A phenylalanine on a short helix of the target lay at the centre of the site, with nonpolar loop residues and a glutamate to one side and a threonine and a glutamine to the other. The target was PRTRC system protein C from an unclassified Dysgonomonas, or possibly one domain of that protein, and the binder was a helical minibinder of 91 residues. Nothing was tested at the bench, so all structures and all changes in binding described here were computational predictions.

Target sequence: MEVKALKREFIIKDTGTVLPDIEPNMTVEQIQQFYSTQYPALTVATCEKKFKDDKWVYTFKSTLGTKG

Starting binder sequence: HNSFESEEDLEIIKILRENFERLQEKAERGEVSDKQLETNILIVDILFRRRGESRRLRRIMRRILRFIRRNVRSPRLRRMADKLLREIENN

The two are predicted to dock like this:
């Protein structure tokens, strides 16, 4: 029996941009912070997590411009 | 002895290079924070522990850490960056 490491996929909701998982040992917060340099909307984004097709899909939604 | 970069290593190098270019641009505008630099130290540390055998990856890691050392305001973070840089150079 082989145990496969589950893959992660990171998506920016507003643009549909897929962010590669550069390293499985990085936390989601570290991934978000790393890519915030390229995508400023990630600086204050919330993250939704779903499991689909044998991978974890993390979708970042910017809270910039959101009131409430 | 045959140094061989995996396809995954090459993709990671490309991602790091693109991110690094953006980070340098932000620093030129005075817009980089110690928090962002600390995040990059931690990420390089993680990548080194898992992929430190790749010489091309180590090269960009060293470039990133030297940049961080020059730009970070916190003496503690500067020492962290320097310590990791020395570990990469000595292994």
């Amino acid at each position: 029996m082989e145990v496969k490491a589950l893959k992660r996929e990171f998506i920016i909701k507003d643009t549909g941009t897929v962010l590669p998982d550069i390293e499985p040992n990085m936390t989601v917060e570290q991934i978000q912070q790393f890519y915030s340099t390229q995508y400023p909307a990630l600086t204050v984004a919330t993250c939704e997590k779903k499991f689909k097709d044998d991978k974890w899909v993390y979708t970042f939604k910017s809270t910039l411009g959101t009131k409430g | 002895h045959n140094s061989f970069e995996s396809e995954e290593d090459l993709e990671i190098i490309k991602i790091l290079r693109e991110n690094f270019e953006r980070l340098q641009e932000k620093a030129e505008r005075g817009e980089v924070s110690d928090k962002q630099l600390e995040t990059n130290i931690l990420i390089v540390d993680i990548l080194f522990r898992r992929r430190g055998e790749s010489r091309r990856l180590r090269r960009i890691m060293r470039r990133i850490l030297r940049f961080i050392r020059r730009n970070v305001r916190s003496p503690r973070l500067r020492r962290m960056a320097d310590k990791l840089l020395r570990e990469i150079e000595n292994n």

The starting binder met the target with its first two helices. On helix 1, Ile15 sat against target Pro20, Ile22, Phe34 and Tyr35. Binder Leu16 and Asn19 also lay on Phe34, and Asn19 formed a hydrogen bond to its backbone. Further along, binder Arg22 touched target Gln38, while binder Leu23 and Lys26 rested on target Thr37. On helix 2, Thr39 met target Gln33, Ile43 covered target Met26 and Phe34, and Ile46 reached target Glu23 and Met26. Binder Leu47 also touched that glutamate, with which Arg50 and Arg51 formed salt bridges.

All replacements were made in the binder. Each variant was built on, and compared with, the best design up to that point, termed the parent.

The variant E18R+N19S+L23V was predicted to bind more weakly than the starting design. Binder Arg18 lay against target Gln38, which the glutamate had only grazed, and Val23 kept the contact with target Thr37. Ser19 still touched target Phe34 but lacked the hydrogen bond to its backbone. A serine hydroxyl may have been too short to reach where the asparagine amide had, although the three replacements could not be judged separately.

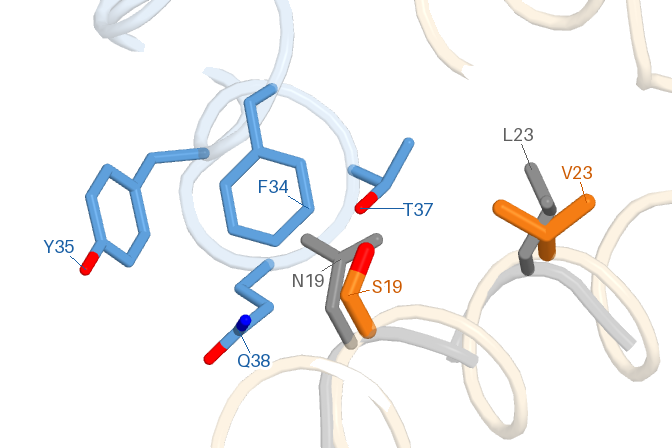
The N19S and L23V replacements beside target Phe34, Tyr35, Thr37 and Gln38, with old side chains in gray, new ones in orange and target residues in blue. Dashes in these pictures mark polar contacts in a single prediction; the text goes by what most predictions agree on, which may be fewer bonds.

K26Y also weakened predicted binding. The binder's lysine had rested on target Thr37, whereas the tyrosine only brushed Thr37 and Pro40. The hydrogen bond from binder Asn19 to the target Phe34 backbone disappeared as well, two helical turns from the replacement. This suggested that the rigid ring fitted less well than the flexible lysine and disturbed the seating of helix 1.

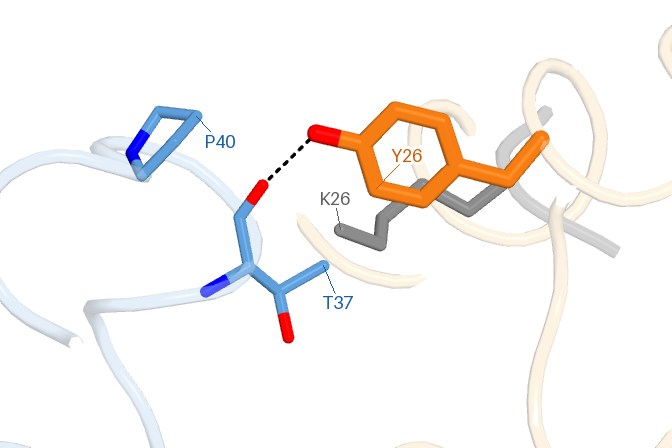
The K26Y replacement with target Thr37 and Pro40.

With I15A, the binder was predicted to bind much more weakly, and no reliable bound arrangement was obtained. The isoleucine had occupied the hydrophobic patch formed by target Pro20, Ile22, Phe34 and Tyr35. Alanine offers only a methyl group, which probably left too much of that patch uncovered.

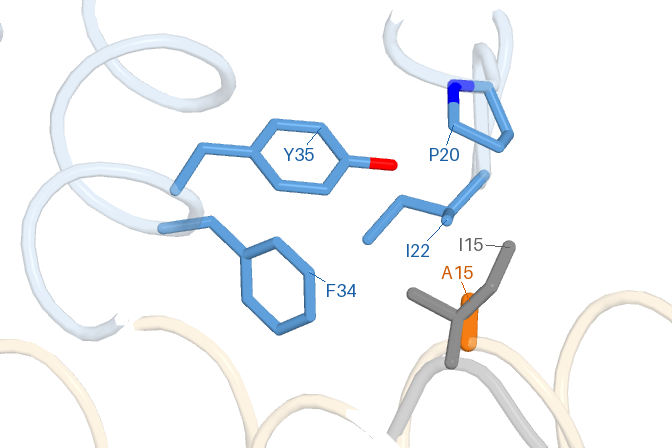
The I15A replacement with target Pro20, Ile22, Phe34 and Tyr35.

N19M+R22L+R50K gave a variant expected to bind far more weakly, again without a dependable model of the complex. In the parent, these binder positions had supplied the hydrogen bond to the target Phe34 backbone, a contact with Gln38 and a salt bridge to Glu23, respectively. Methionine cannot reproduce the hydrogen bonding of an amide, and lysine keeps the charge of arginine but has less reach. Either change, or the leucine, could have contributed.

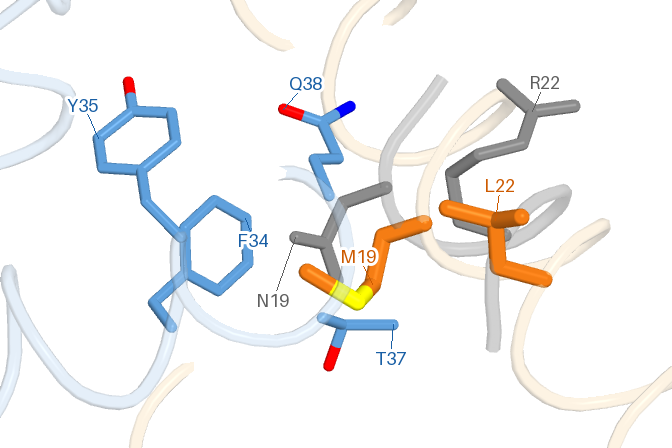
The N19M and R22L replacements with target Phe34, Tyr35, Thr37 and Gln38.

The single replacement L47W caused a large drop in predicted binding. Binder Leu47 had lain against target Glu23, where helix 2 passed the target loop. The tryptophan variant could not be placed on the target with confidence, so its contacts were unknown. One plausible reading was that the indole ring was too bulky for the space between helix and loop.

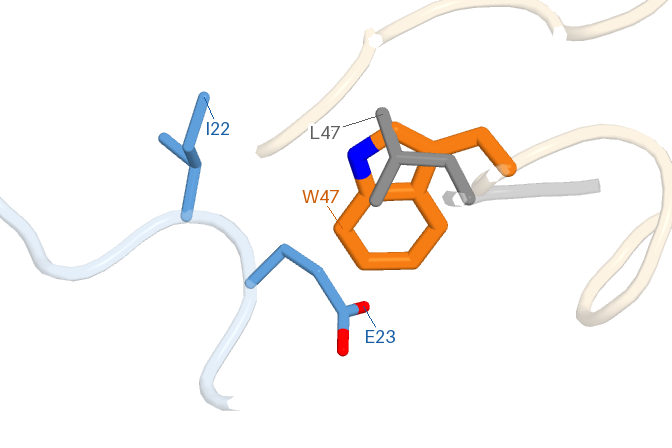
The L47W replacement beside target Ile22 and Glu23.

L23Y left predicted binding essentially unchanged. The tyrosine lay on target Thr37 much as the leucine had, and binder Glu18 gained a hydrogen bond to target Gln38 without evident benefit. Binder position 23 appeared to have room for a ring but to profit little from one. The parent kept its leucine.

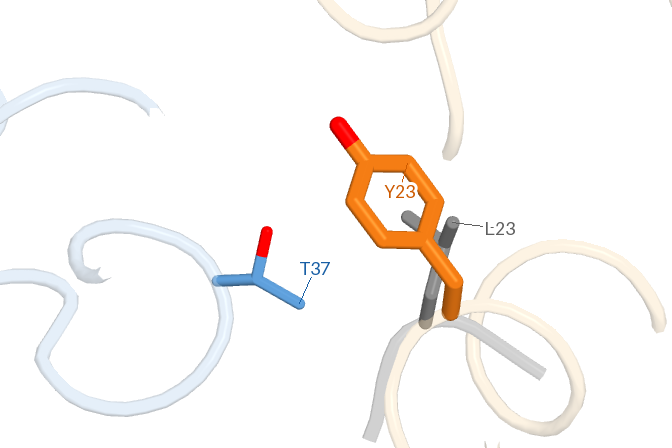
The L23Y replacement with target Thr37.

The combination R22S+L23T+I43G was predicted to bind more weakly. Binder Ser22 touched target Thr37 and Gln38, and Thr23 formed a hydrogen bond to Thr37. On helix 2, Gly43 lost the isoleucine's contact with target Phe34 and hardly reached Met26, although binder Asn40 now met Phe34. Glycine both removes nonpolar surface and tends to destabilize helices, which made it a likely contributor, but it was not tested alone.

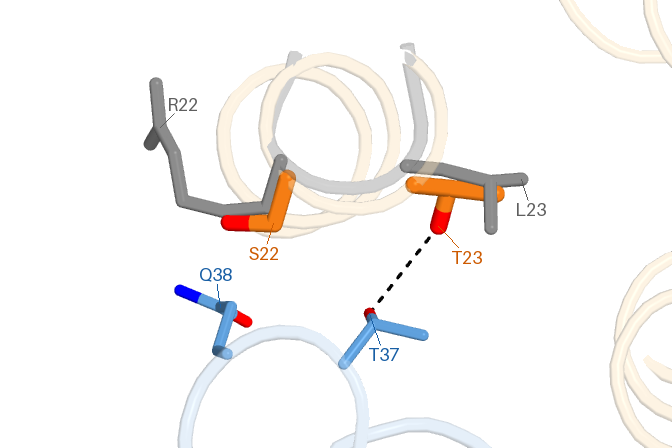
The R22S and L23T replacements with target Thr37 and Gln38.

For N19V, predicted binding was far weaker, and no trustworthy complex emerged. Valine is close to asparagine in size, but its side chain cannot form the hydrogen bond that binder Asn19 had made to the target Phe34 backbone. It also branches nearer the main chain. Because this replacement stood alone, it pointed to a specific need for the amide's polarity or shape, consistent with the earlier variants carrying serine or methionine here.

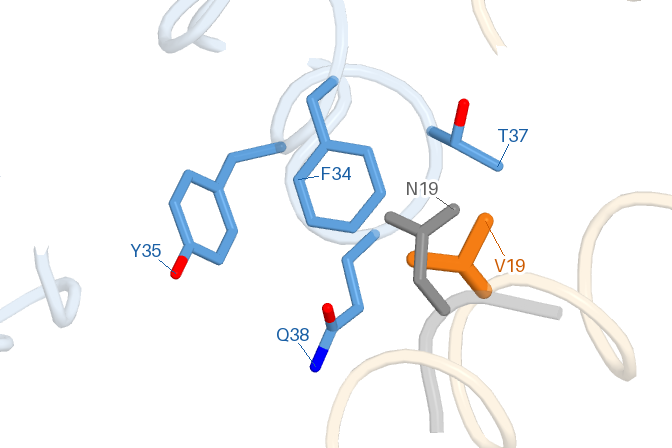
The N19V replacement with target Phe34, Tyr35, Thr37 and Gln38.

E18N+R22N+K26Q yielded a binder expected to bind more weakly than the parent. Binder Asn18 gained a hydrogen bond to target Gln38, and Asn22 stayed in contact with the same residue. Gln26, however, only skimmed target Thr37, and binder Asn19 lost its bond to the target Phe34 backbone, as it had with K26Y. The new peripheral hydrogen bond apparently did not make up for the central one, though no single replacement could be held responsible.

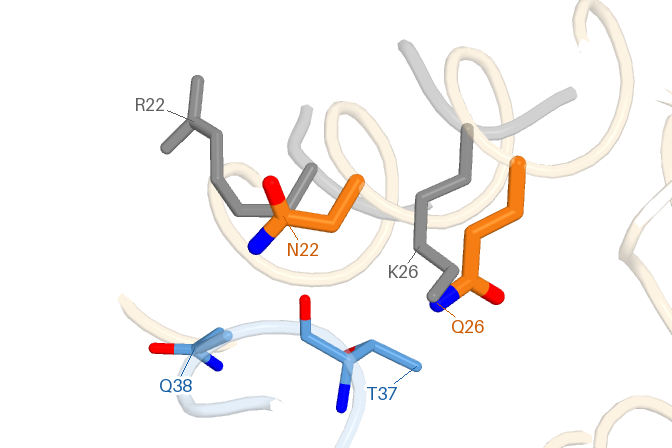
The R22N and K26Q replacements with target Thr37 and Gln38.

The I43V variant was predicted to bind more tightly. Binder Val43 covered target Met26 and Phe34 just as the isoleucine had, so the contacts did not explain the gain. Valine is one carbon smaller and may have fitted more comfortably while retaining the nonpolar surface that glycine had lacked. This variant became the parent.

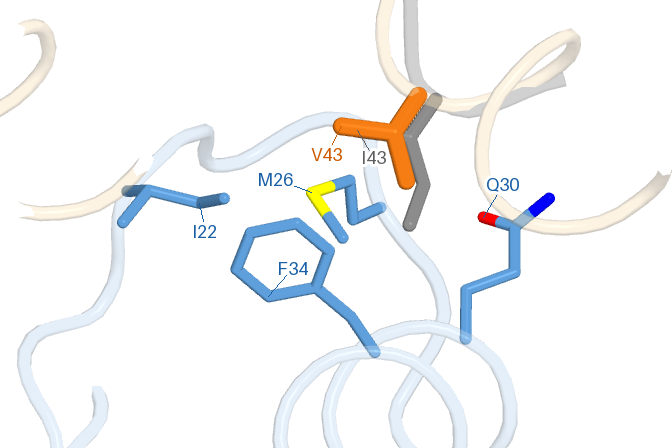
The I43V replacement with target Ile22, Met26, Gln30 and Phe34.

E11Y made no appreciable difference to predicted binding. The binder's glutamate had been at the limit of contact with target Pro20, and the tyrosine settled against it, as aromatic rings often do with proline. Further along helix 1, binder Lys26 lost its contact with target Thr37. The two changes may have offset each other, or neither may have mattered much. The replacement was not retained.

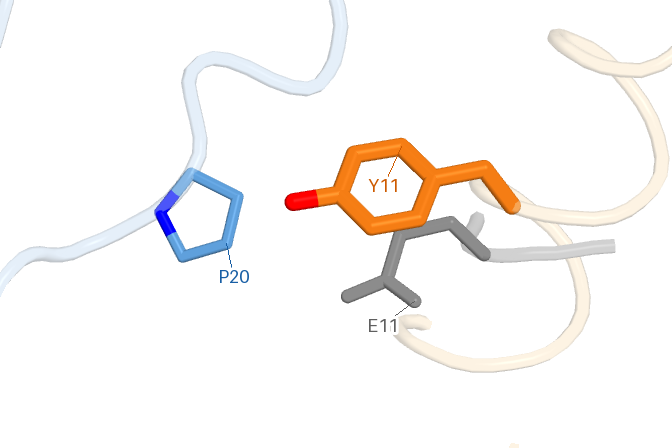
The E11Y replacement with target Pro20.

With R70D, binding was predicted to stay about the same. Binder position 70 lay on helix 3, and neither arginine nor aspartate made any lasting contact with the target. A charge reversal away from the interface thus seemed to be tolerated, and the parent was left as it was.

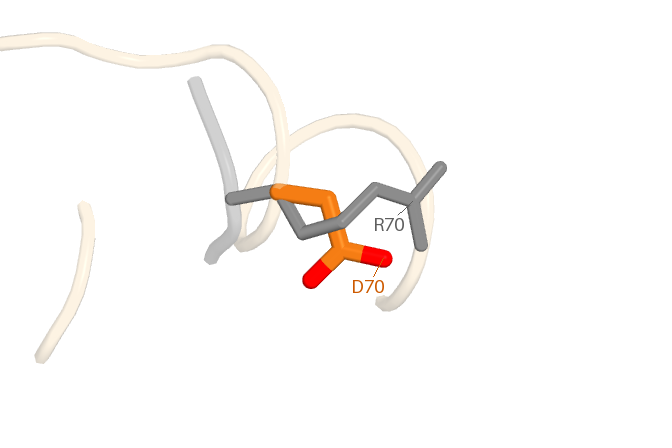
The R70D replacement, with no target residue near enough to be drawn.

The variant I15F+E18N+R22L was predicted to bind much more weakly, and its position on the target could not be established. In the parent, binder Ile15 had filled the patch between target Pro20, Ile22, Phe34 and Tyr35, Glu18 had grazed Gln38, and Arg22 had touched Thr37 and Gln38. A phenyl ring may have overfilled the patch that alanine had underfilled. However, R22L had also been present in an earlier variant with a large predicted loss, so the cause remained uncertain.

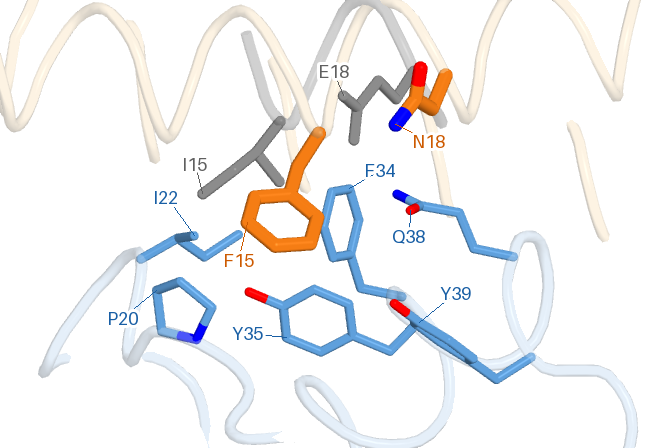
The I15F and E18N replacements with target Pro20, Ile22, Phe34, Tyr35, Gln38 and Tyr39.

R22V tightened predicted binding. The valine kept the arginine's contacts with target Thr37 and Gln38, and on helix 2 binder Leu47 gained a contact with target Ile22. A compact nonpolar side chain can cover the carbon atoms of threonine and glutamine with less loss of flexibility than arginine, which may have helped. Serine, asparagine and leucine had appeared here only alongside other replacements, so a general preference for small or nonpolar residues was not established. R22V joined I43V in the parent.

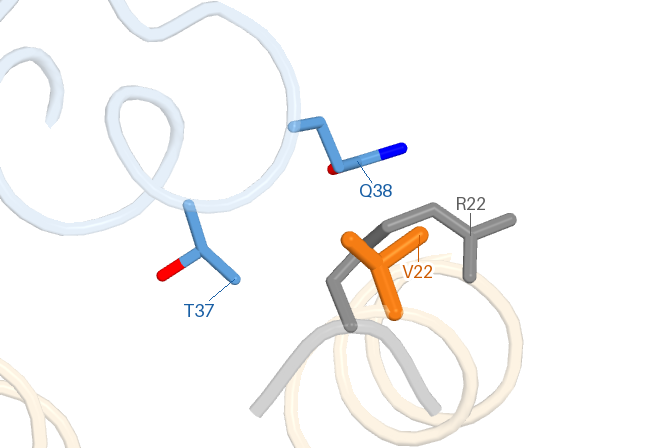
The R22V replacement with target Thr37 and Gln38.

Predicted binding after N40Q was comparable to that of the parent. The longer side chain on binder helix 2 reached target Phe34, which the asparagine had scarcely touched, and binder Asn19 picked up a contact with target Thr37. These additions seemed to contribute little, and Asn40 was kept.

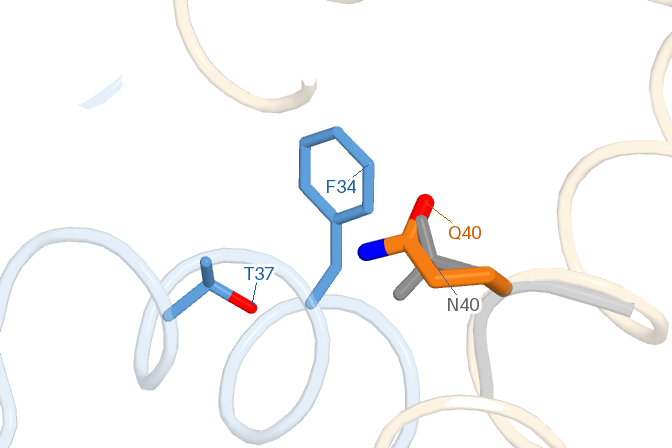
The N40Q replacement with target Phe34 and Thr37.

D9A+I15V+I46M produced a variant predicted to bind more tightly. Binder position 9 made no sustained target contact as either aspartate or alanine. Val15 preserved the contacts with target Pro20, Ile22, Phe34 and Tyr35, and binder Ile12 now met Ile22. Binder Met46 extended along target Glu23, Asn25 and Met26, whereas the isoleucine in this parent had touched only Met26.

Nearby, binder Arg50 gained a hydrogen bond to the backbone of target Ile22 and a contact with Pro24, while Arg51 lost its salt bridge to Glu23. Together the changes suggested a closer fit to the target loop, perhaps aided by the flexibility of methionine, but no replacement could be credited individually. All three were carried forward.

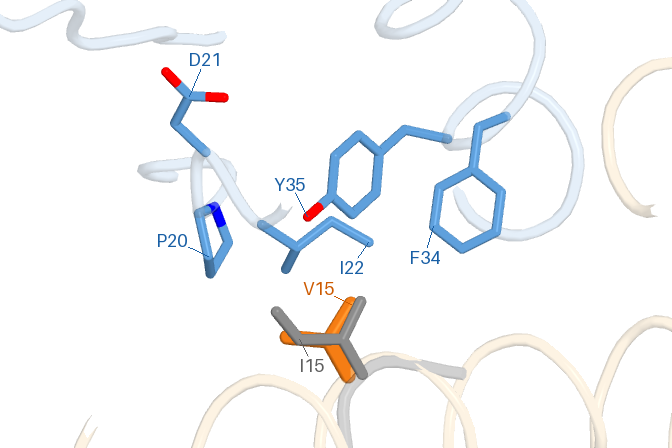
The I15V replacement with target Pro20, Asp21, Ile22, Phe34 and Tyr35.

The L23Q variant was predicted to bind about as tightly as the parent. The binder's glutamine kept the contact with target Thr37 and added a hydrogen bond to it. Such a bond may gain little if it merely takes the place of bonds to water. As with tyrosine, the position appeared permissive, and the leucine stayed.

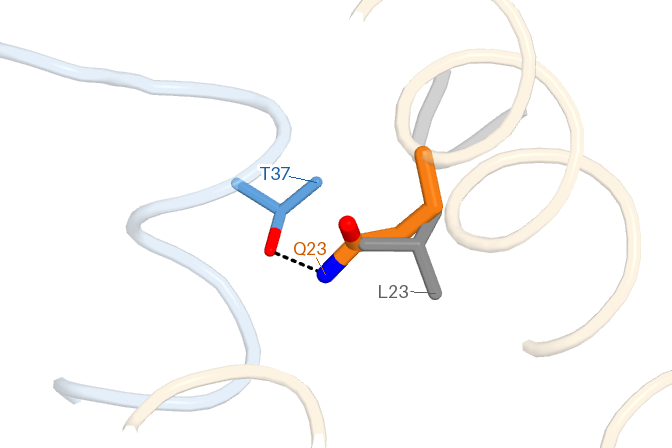
The L23Q replacement with target Thr37.

The best design overall was D9A+I15V+R22V+I43V+I46M. It was predicted to bind far more tightly than the starting design, and its interface was modelled with confidence.

Final binder sequence: HNSFESEEALEIIKVLRENFEVLQEKAERGEVSDKQLETNILVVDMLFRRRGESRRLRRIMRRILRFIRRNVRSPRLRRMADKLLREIENN

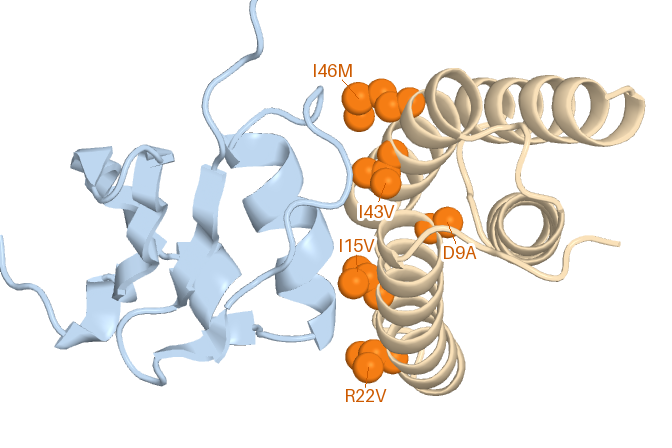
The final complex, with the target in pale blue, the binder in pale orange and the side chains that differed from the start as orange spheres.

The predictions favored a binder that surrounded target Phe34 with medium-sized aliphatic side chains and placed one polar group against its backbone. Binder position 15 suited isoleucine or valine in the patch formed by target Pro20, Ile22, Phe34 and Tyr35, with Ile12 and Leu16 alongside. Position 19 called for asparagine, which in the final design formed hydrogen bonds to both the target Phe34 backbone and Gln38. Valine was preferred to the original residue at binder position 43, over target Met26 and Phe34, and at position 22, over Thr37 and Gln38. Along the target loop from Ile22 to Met26, the favored arrangement was binder Met46, Leu47 and Arg50, with the arginine engaging both Glu23 and the Ile22 backbone. The salt bridge from binder Arg51 appeared dispensable.

The changes to avoid, on these predictions, were alanine at binder position 15, loss of the amide at 19, tyrosine in place of Lys26 and tryptophan at 47. Phenylalanine at 15, leucine at 22 and glycine at 43 were suspect, although each was seen only in combination. Binder positions 11, 23, 40 and 70 tolerated the single replacements tried, and extra contacts at the margin did not by themselves tighten predicted binding.